Q: The target is a bacterial DUF1543 domain-containing protein.

Target sequence: MKLFMFYVGGDCGNSNVELHDVRFSIGQTPEDCFADLRKQWWGEPKSLHLDCWGAVEQADGYDLELSSTPPVGEQGKLFFVNLGGYDPALFSELHKNILIVATDAGAAKDRAKAQINHWQKPHKDKLFEVEKTVDISALMRDHGYHLVLRQAVQGKPFQFQCDYLPIGE

Starting nanobody, numbered sequentially: QVQLQESGGGLVQAGGSLRLSCAASGNISSIFGMGWYRQAPGKEREFVAGINSDGTDYADSVKGRFTISRDNAKNTVYLQMNSLKPEDTAVYYCAAIGPVLFTLYWGQGTQVTVSS

Predicted starting complex, target first:
């Protein structure tokens, strides 16, 4: 069983542009997640498609494992943090997404903001600000799994593919 | 995979200097920045310095004393640490950051000890 991350898109109401979101699910393959992604989707059911997806095997210096039994001892939690910012030369809001291991949501927000702005500001005089925080460890418990975090000994880049893949029904 | 190989740690007297090196190898096209964090006993790991195509950044506690630089041909970053203080004593970790999810990848760490 693996944690998968999906960039999904589709139509929602009378919006002038497609809506997109980042969603999480579990499976042995990405296809195992499609039924769950359809349940998660809040837009027009037939419009749902994937744009990018990959297995999250490591985040924030930790190897990730899904277990049916609770981990022994204290460990951090995995958070997904969405940040927004502005470049005055671009007619849009810039967004950044980050996975953070922290003890609670407040710590995850603070670290995400500091880390993003240390490495990449939206503009020299602007900062990214936290907009959303998702407790992924809690989401895995809702799927019947505990997310186990072990400090990694070497880096594993996030491997993903991007393609327009309709999955709506 | 990304591998980070650190070197240059050791014992130095207060006021002295050390130069840390970190070479990246493997799937290096998946990283856009490299830098250094440090962790003293009983404390959380903290940012020290970073470098990417947009420039450099430093923690306030090291500005003016530490300089990060990069040799792109060798995929190597350096941390020149001058005017070292006992408070700089820590394990120094090389870090690399990818463009997707801003995920940090860590080296194994190298001990820096600054004696009075």
């Amino acid at each position: 069983m693996k944690l998968f991350m999906f960039y999904v898109g589709g139509d929602c109401g009378n919006s002038n542009v497609e809506l997109h979101d980042v969603r999480f699910s579990i499976g042995q393959t990405p296809e195992d997640c499609f039924a769950d992604l359809r349940k998660q989707w809040w837009g027009e059911p037939k419009s749902l498609h994937l744009d990018c997806w990959g297995a999250v095997e490591q985040a924030d210096g930790y190897d990730l494992e899904l277990s049916s039994t609770p981990p022994v001892g204290e460990q951090g939690k995995l958070f997904f943090v969405n940040l927004g910012g502005y470049d005055p030369a671009l007619f849009s809001e810039l967004h950044k997404n980050i996975l953070i291991v922290a003890t609670d949501a407040g710590a995850a927000k603070d670290r995400a903001k500091a880390q993003i702005n240390h490495w990449q500001k939206p503009h020299k005089d602007k900062l990214f600000e936290v907009e959303k925080t998702v407790d992924i460890s809690a989401l895995m418990r809702d799927h019947g799994y505990h997310l186990v975090l072990r400090q990694a000994v070497q880096g594993k880049p996030f491997q993903f593919q991007c393609d327009y893949l309709p999955i709506g029904e | 995979q990304v591998q980070l190989q650190e070197s240059g740690g050791g014992l130095v007297q207060a006021g002295g200097s050390l130069r840390l090196s970190c070479a990246a190898s493997g799937n290096i096209s998946s990283i856009f920045g490299m830098g250094w964090y440090r962790q003293a006993p009983g404390k959380e790991r903290e940012f020290v310095a970073g470098i990417n195509s947009d420039g450099t950044d430093y923690a306030d506690s090291v500005k003016g004393r530490f300089t990060i630089s990069r040799d792109n041909a060798k995929n190597t970053v350096y941390l020149q640490m001058n005017s070292l203080k006992p408070e700089d004593t820590a394990v120094y970790y090389c870090a690399a950051i990818g463009p997707v999810l801003f995920t940090l990848y860590w080296g194994q760490g190298t001990q820096v000890t600054v004696s009075s």

A: Every structure here is computed, and every change in binding is a prediction rather than a measurement.

Q: The first candidate makes the substitutions M34→I in CDR1 and F102→M in CDR3. What happens?

A: Predicted affinity rises, and both enter the baseline. Position 34 only grazes target W119 either way. M102 keeps the backbone hydrogen bond to target Q115 and the contact with I116, trading K96, I98 and Q120 for W119. Flexible methionine may fit better than a rigid ring, though either substitution could be responsible.

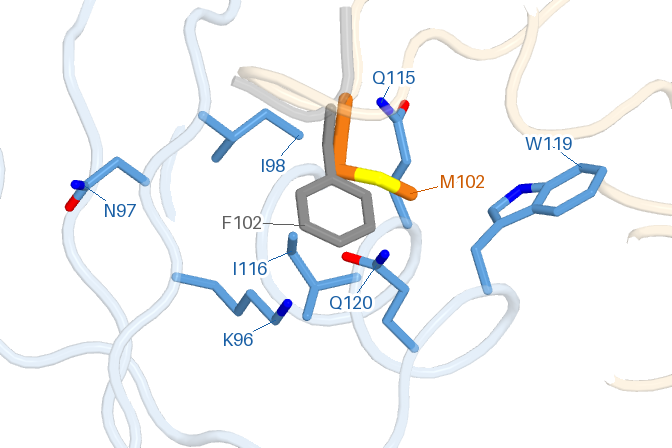
Binder F102→M near target Q115, I116 and W119, with the old side chain gray, the new orange and target residues blue. These views use one predicted model apiece and draw its polar contacts as dashes; the text goes by what most predictions agree on, which may be fewer bonds.

Q: What about L101→M and Y105→F, both in CDR3?

A: Predicted affinity is essentially unchanged, so the baseline stays. L101 rests against target M5, N97, L99 and F158, whereas methionine finds no lasting partner. F105 adds target V153 and Q154 to its G155 contact, which may help compensate.

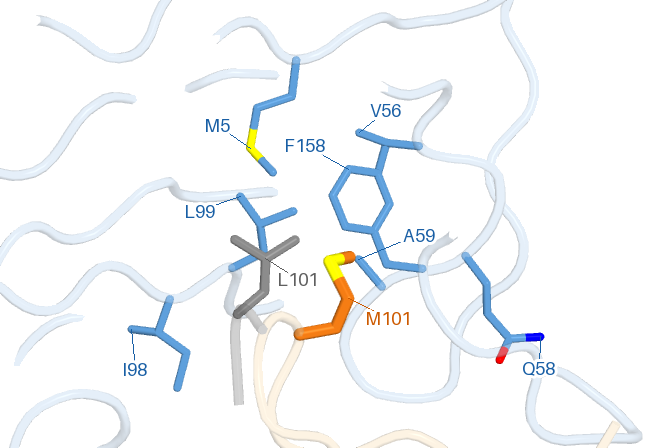
Binder L101→M with target M5, L99 and F158.

Q: And S30→L with G33→L in CDR1?

A: This candidate is predicted to bind much more weakly. Position 30 still meets target P157, but L33 loses glycine's light touch on W119. A side chain at 33 may crowd or reshape the loop.

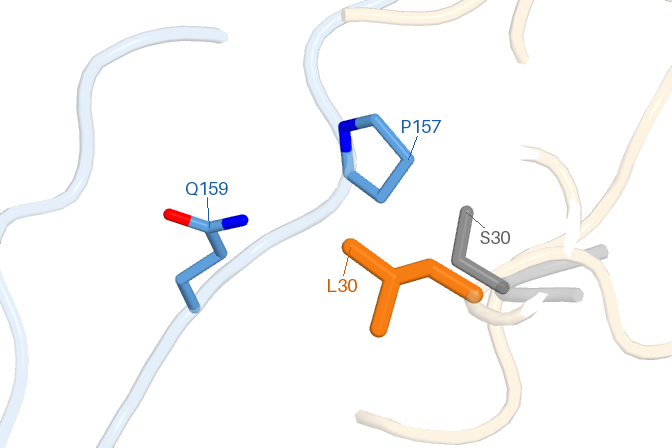
Binder S30→L beside target P157 and Q159.

Q: How do D57→N in CDR2 and P99→R in CDR3 fare?

A: Predicted affinity rises, and both are carried forward. D57 hydrogen-bonds to target H118; neutral N57, which can donate as well as accept, bonds to that residue's backbone. Binder position 99 has no stable contact before or after, though removing proline could relax the loop.

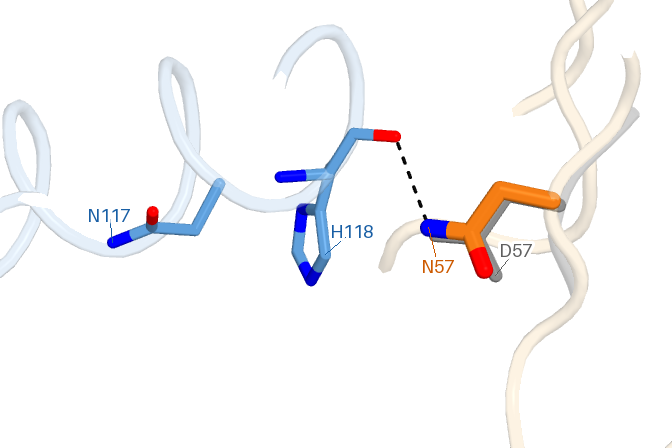
Binder D57→N near target N117 and H118.

Q: What follows from G50→D in CDR2 with L101→I?

A: Predicted affinity falls sharply. D50 presses against target W119, which glycine only skims, and binder F47 loses that tryptophan. A carboxylate is plausibly a poor neighbor for the ring. I101 keeps target M5 and L99, exchanging F158 for I98.

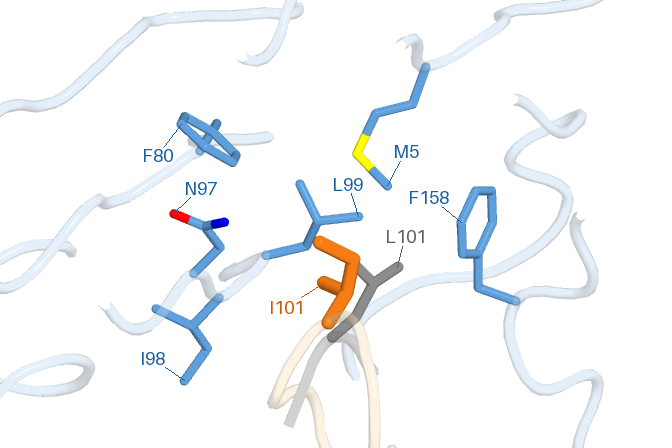
Binder L101→I among target M5, I98, L99 and F158.

Q: Suppose L101→I comes with N52→S in CDR2?

A: The pair is predicted to bind more tightly and joins the baseline. Branched I101 adds target I98 to leucine's hydrophobic partners M5, L99 and F158. S52 gives up a hydrogen bond to target W119's backbone, while binder N57 gains one to N117's. The contrast implicates G50→D in the previous loss.

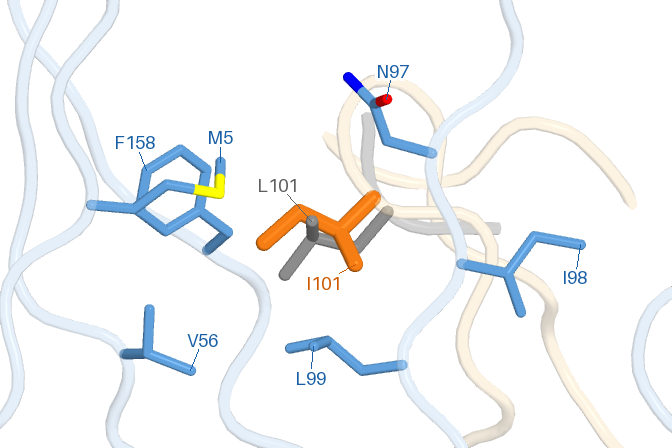
Binder L101→I with target M5, I98, L99 and F158.

Q: What do G33→R and I34→V do in CDR1?

A: They bring a large fall in predicted affinity. R33 lies against target W119 and hydrogen-bonds to its backbone, far more contact than glycine makes, while position 34 remains marginal. The added contacts don't explain the fall; the loop may need glycine's flexibility.

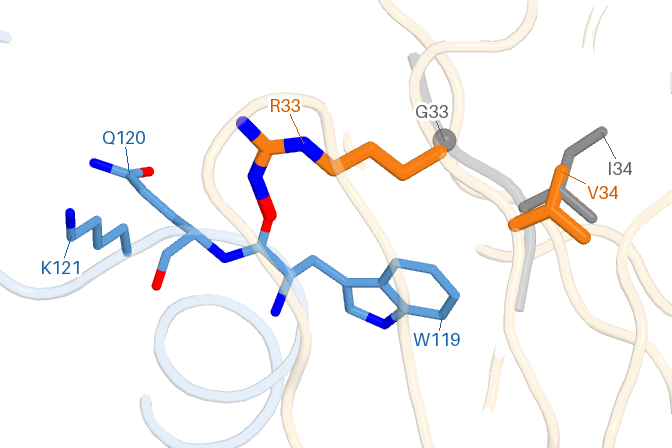
Binder G33→R and I34→V near target W119.

Q: How about S30→F with D54→H, the latter in CDR2?

A: Predicted affinity falls. F30 touches target P157 and Q159 but cannot reproduce serine's hydrogen bond to Q159, suggesting that a small polar residue suits this spot. Position 54 stays peripheral, shifting from target Q120 and K121 to W119 and Q120.

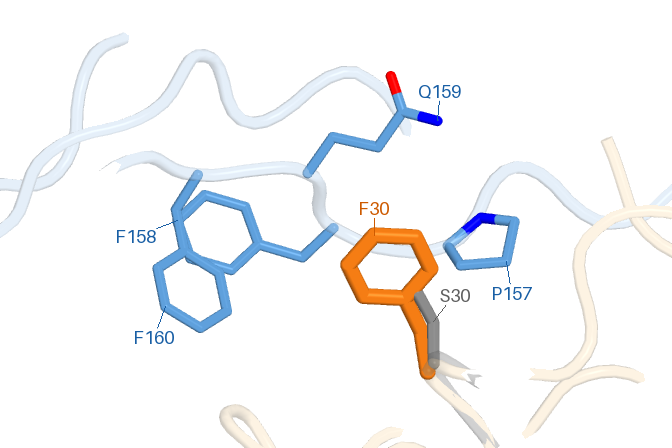
Binder S30→F beside target P157 and Q159.

Q: And F32→Y in CDR1 with S52→T?

A: Predicted affinity holds about level, and the baseline stands. Either ring at 32 merely brushes target W119. Threonine's extra methyl group gives position 52 firmer contact with that tryptophan, without evident benefit.

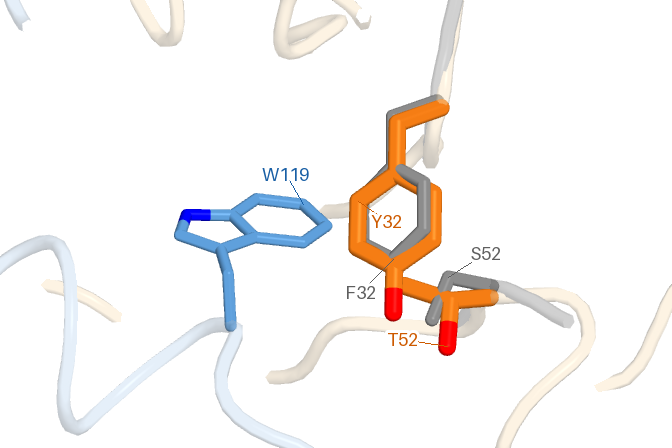
Binder F32→Y and S52→T around target W119.

Q: What comes of I34→M with I97→F in CDR3?

A: The result is predicted to bind far more weakly. Position 34 still hardly reaches target W119. F97 keeps isoleucine's contacts with target Q115 and W119 and adds Q120, but binder M102 loses its backbone hydrogen bond to target N97. The larger ring may push CDR3 out of register.

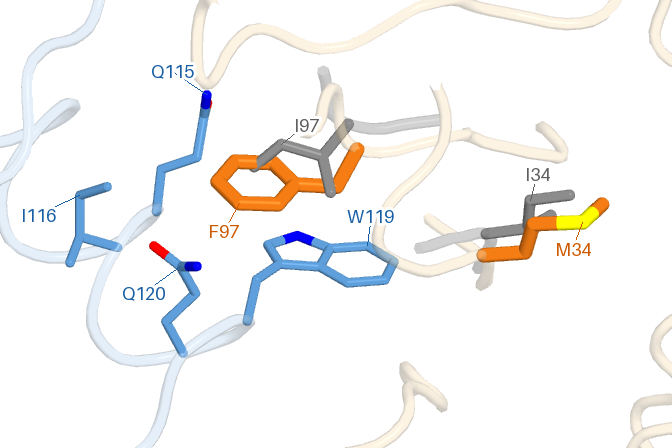
Binder I97→F and I34→M near target Q115, W119 and Q120.

Q: How does G33→K do alongside D54→M?

A: Predicted affinity drops steeply. Like arginine, K33 leans on target W119 and hydrogen-bonds to its backbone, while M54 loses aspartate's faint contact with Q120 and K121. Leucine, arginine and lysine at 33 all accompany large losses, which points to glycine mattering, although each comes with another substitution.

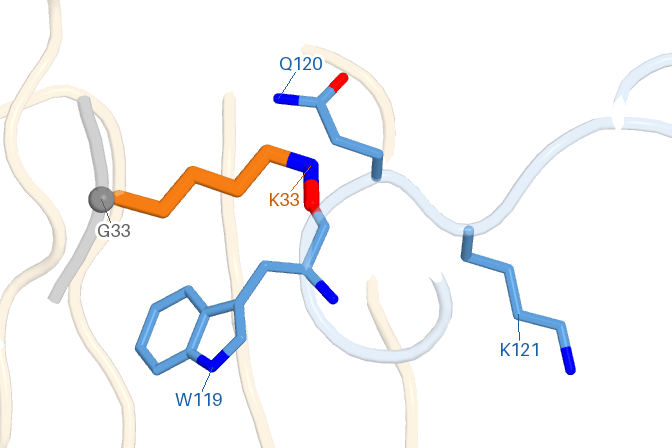
Binder G33→K near target W119, Q120 and K121.

Q: What about F32→R with D54→T?

A: This candidate is predicted to bind more weakly. R32 exchanges a slight touch on target W119 for a hydrogen bond to Q120, but brings positive charge close to K96, where repulsion is likely. T54 only skims target W119, and removes a negative charge near K121.

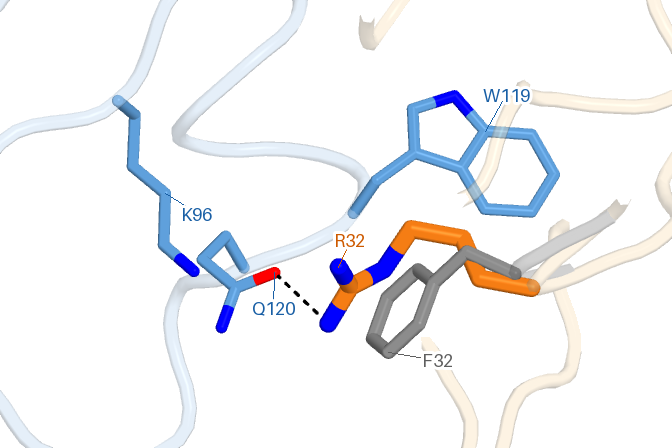
Binder F32→R with target K96, W119 and Q120.

Q: And if I34→M and N57→D restore the starting residues there?

A: Predicted affinity falls. D57 gains a salt bridge to target K121 and still hydrogen-bonds to H118, but lacks asparagine's bonds to the N117 and H118 backbone. Those may be worth more than the charge pair. M34 remains marginal to target W119, though it could affect the binder's internal packing.

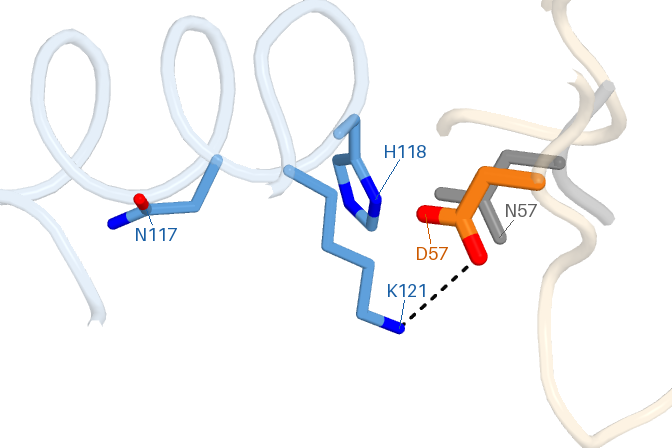
Binder N57→D with target N117, H118 and K121.

Q: What happens when N57→D accompanies I97→L?

A: Binding is again predicted to be weaker. D57 makes the same trade of backbone bonds for target K121. L97 retains target Q115 and W119, although binder V100 loses target F158. Aspartate is common to both losses, supporting a preference for asparagine without isolating it.

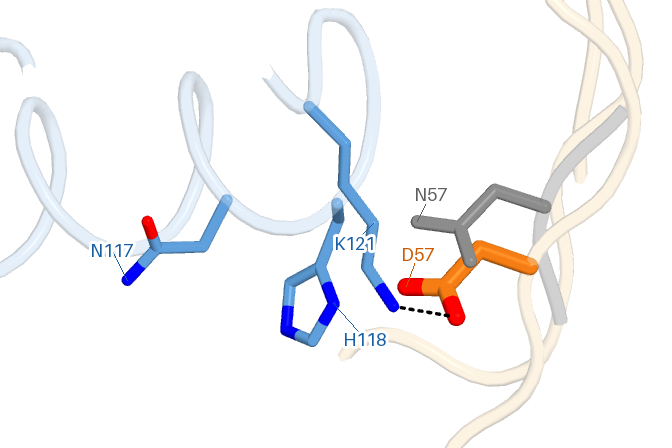
Binder N57→D beside target N117, H118 and K121.

Q: How do I51→F in CDR2 and L104→I in CDR3 turn out?

A: Predicted affinity falls. Position 51 scarcely meets target W119 in either form. I104 keeps leucine's contact with target Q115 but loses its backbone hydrogen bond to G61, perhaps because branching close to the main chain shifts the loop.

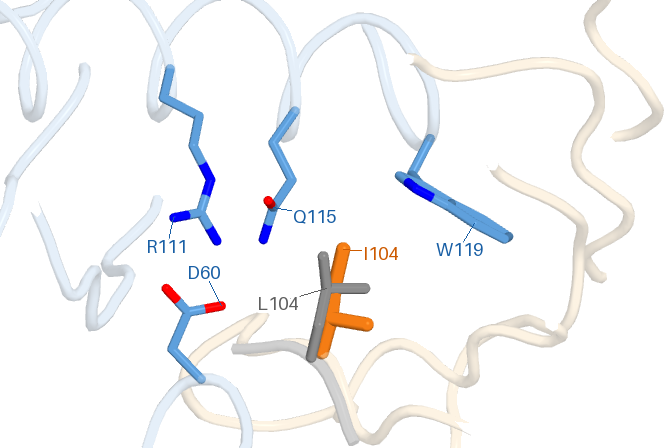
Binder L104→I near target D60, R111 and Q115.

Q: And G50→I with I101→Q?

A: Predicted affinity falls a long way. I50 contacts target W119 more fully than glycine, and binder F47 loses it, just as with aspartate, so bulk may be the trouble regardless of charge. Polar Q101 keeps target M5 and F158 but loses I98 and L99, a likely mismatch for this hydrophobic patch.

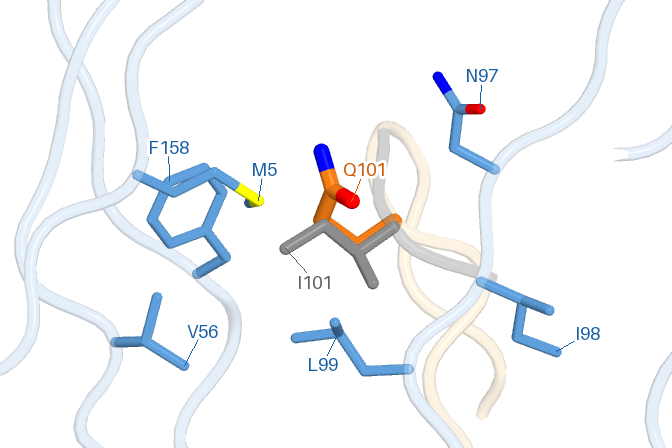
Binder I101→Q among target M5, I98, L99 and F158.

Q: Which design comes out best overall?

A: The sixth candidate, carrying M34→I, N52→S, D57→N, P99→R, L101→I and F102→M. It is predicted to bind far more tightly than the start, with a confidently modelled interface.

Final sequence: QVQLQESGGGLVQAGGSLRLSCAASGNISSIFGIGWYRQAPGKEREFVAGISSDGTNYADSVKGRFTISRDNAKNTVYLQMNSLKPEDTAVYYCAAIGRVIMTLYWGQGTQVTVSS

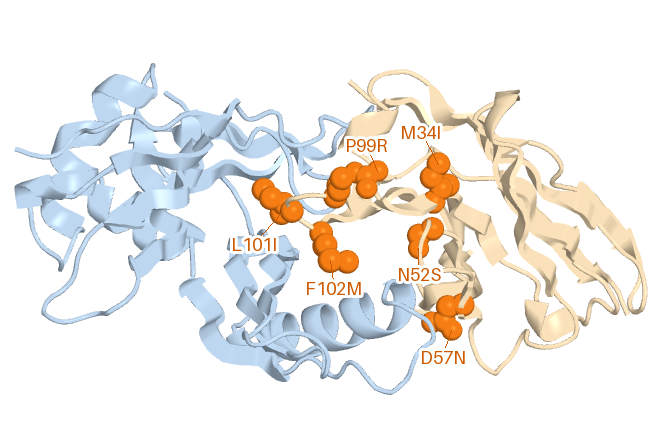
The final complex, with the target pale blue, the binder pale orange and side chains differing from the start as orange spheres.

Q: What does this target want from a binder?

A: The predictions favor a hydrophobic CDR3 anchored by backbone hydrogen bonds. Binder V100 covers target F158 and F160, and I101 sits against M5, I98, L99 and F158. Binder M102, T103 and L104 bond to the target backbone at N97, D60, L99 and G61, with flexible methionine at 102 and leucine at 104 the favored choices.

Around target W119, the predictions favor binder Y37 as a hydrogen-bond partner, aromatic F47 and compact I97, with glycines at 33 and 50 apparently leaving room. Neutral binder N57 suits the target backbone at N117 and H118, while serine or threonine serves at 52. On the other flank, binder V2, Y105 and small, polar S30 meet the target loop from G155 to Q159.

They disfavor side chains at binder positions 33 and 50, a ring at 97, a polar residue at 101, aspartate at 57, bulk at 30 and positive charge at 32. Since the substitutions come in pairs, these preferences are inferences, but extra contact alone is clearly no guarantee of higher predicted affinity.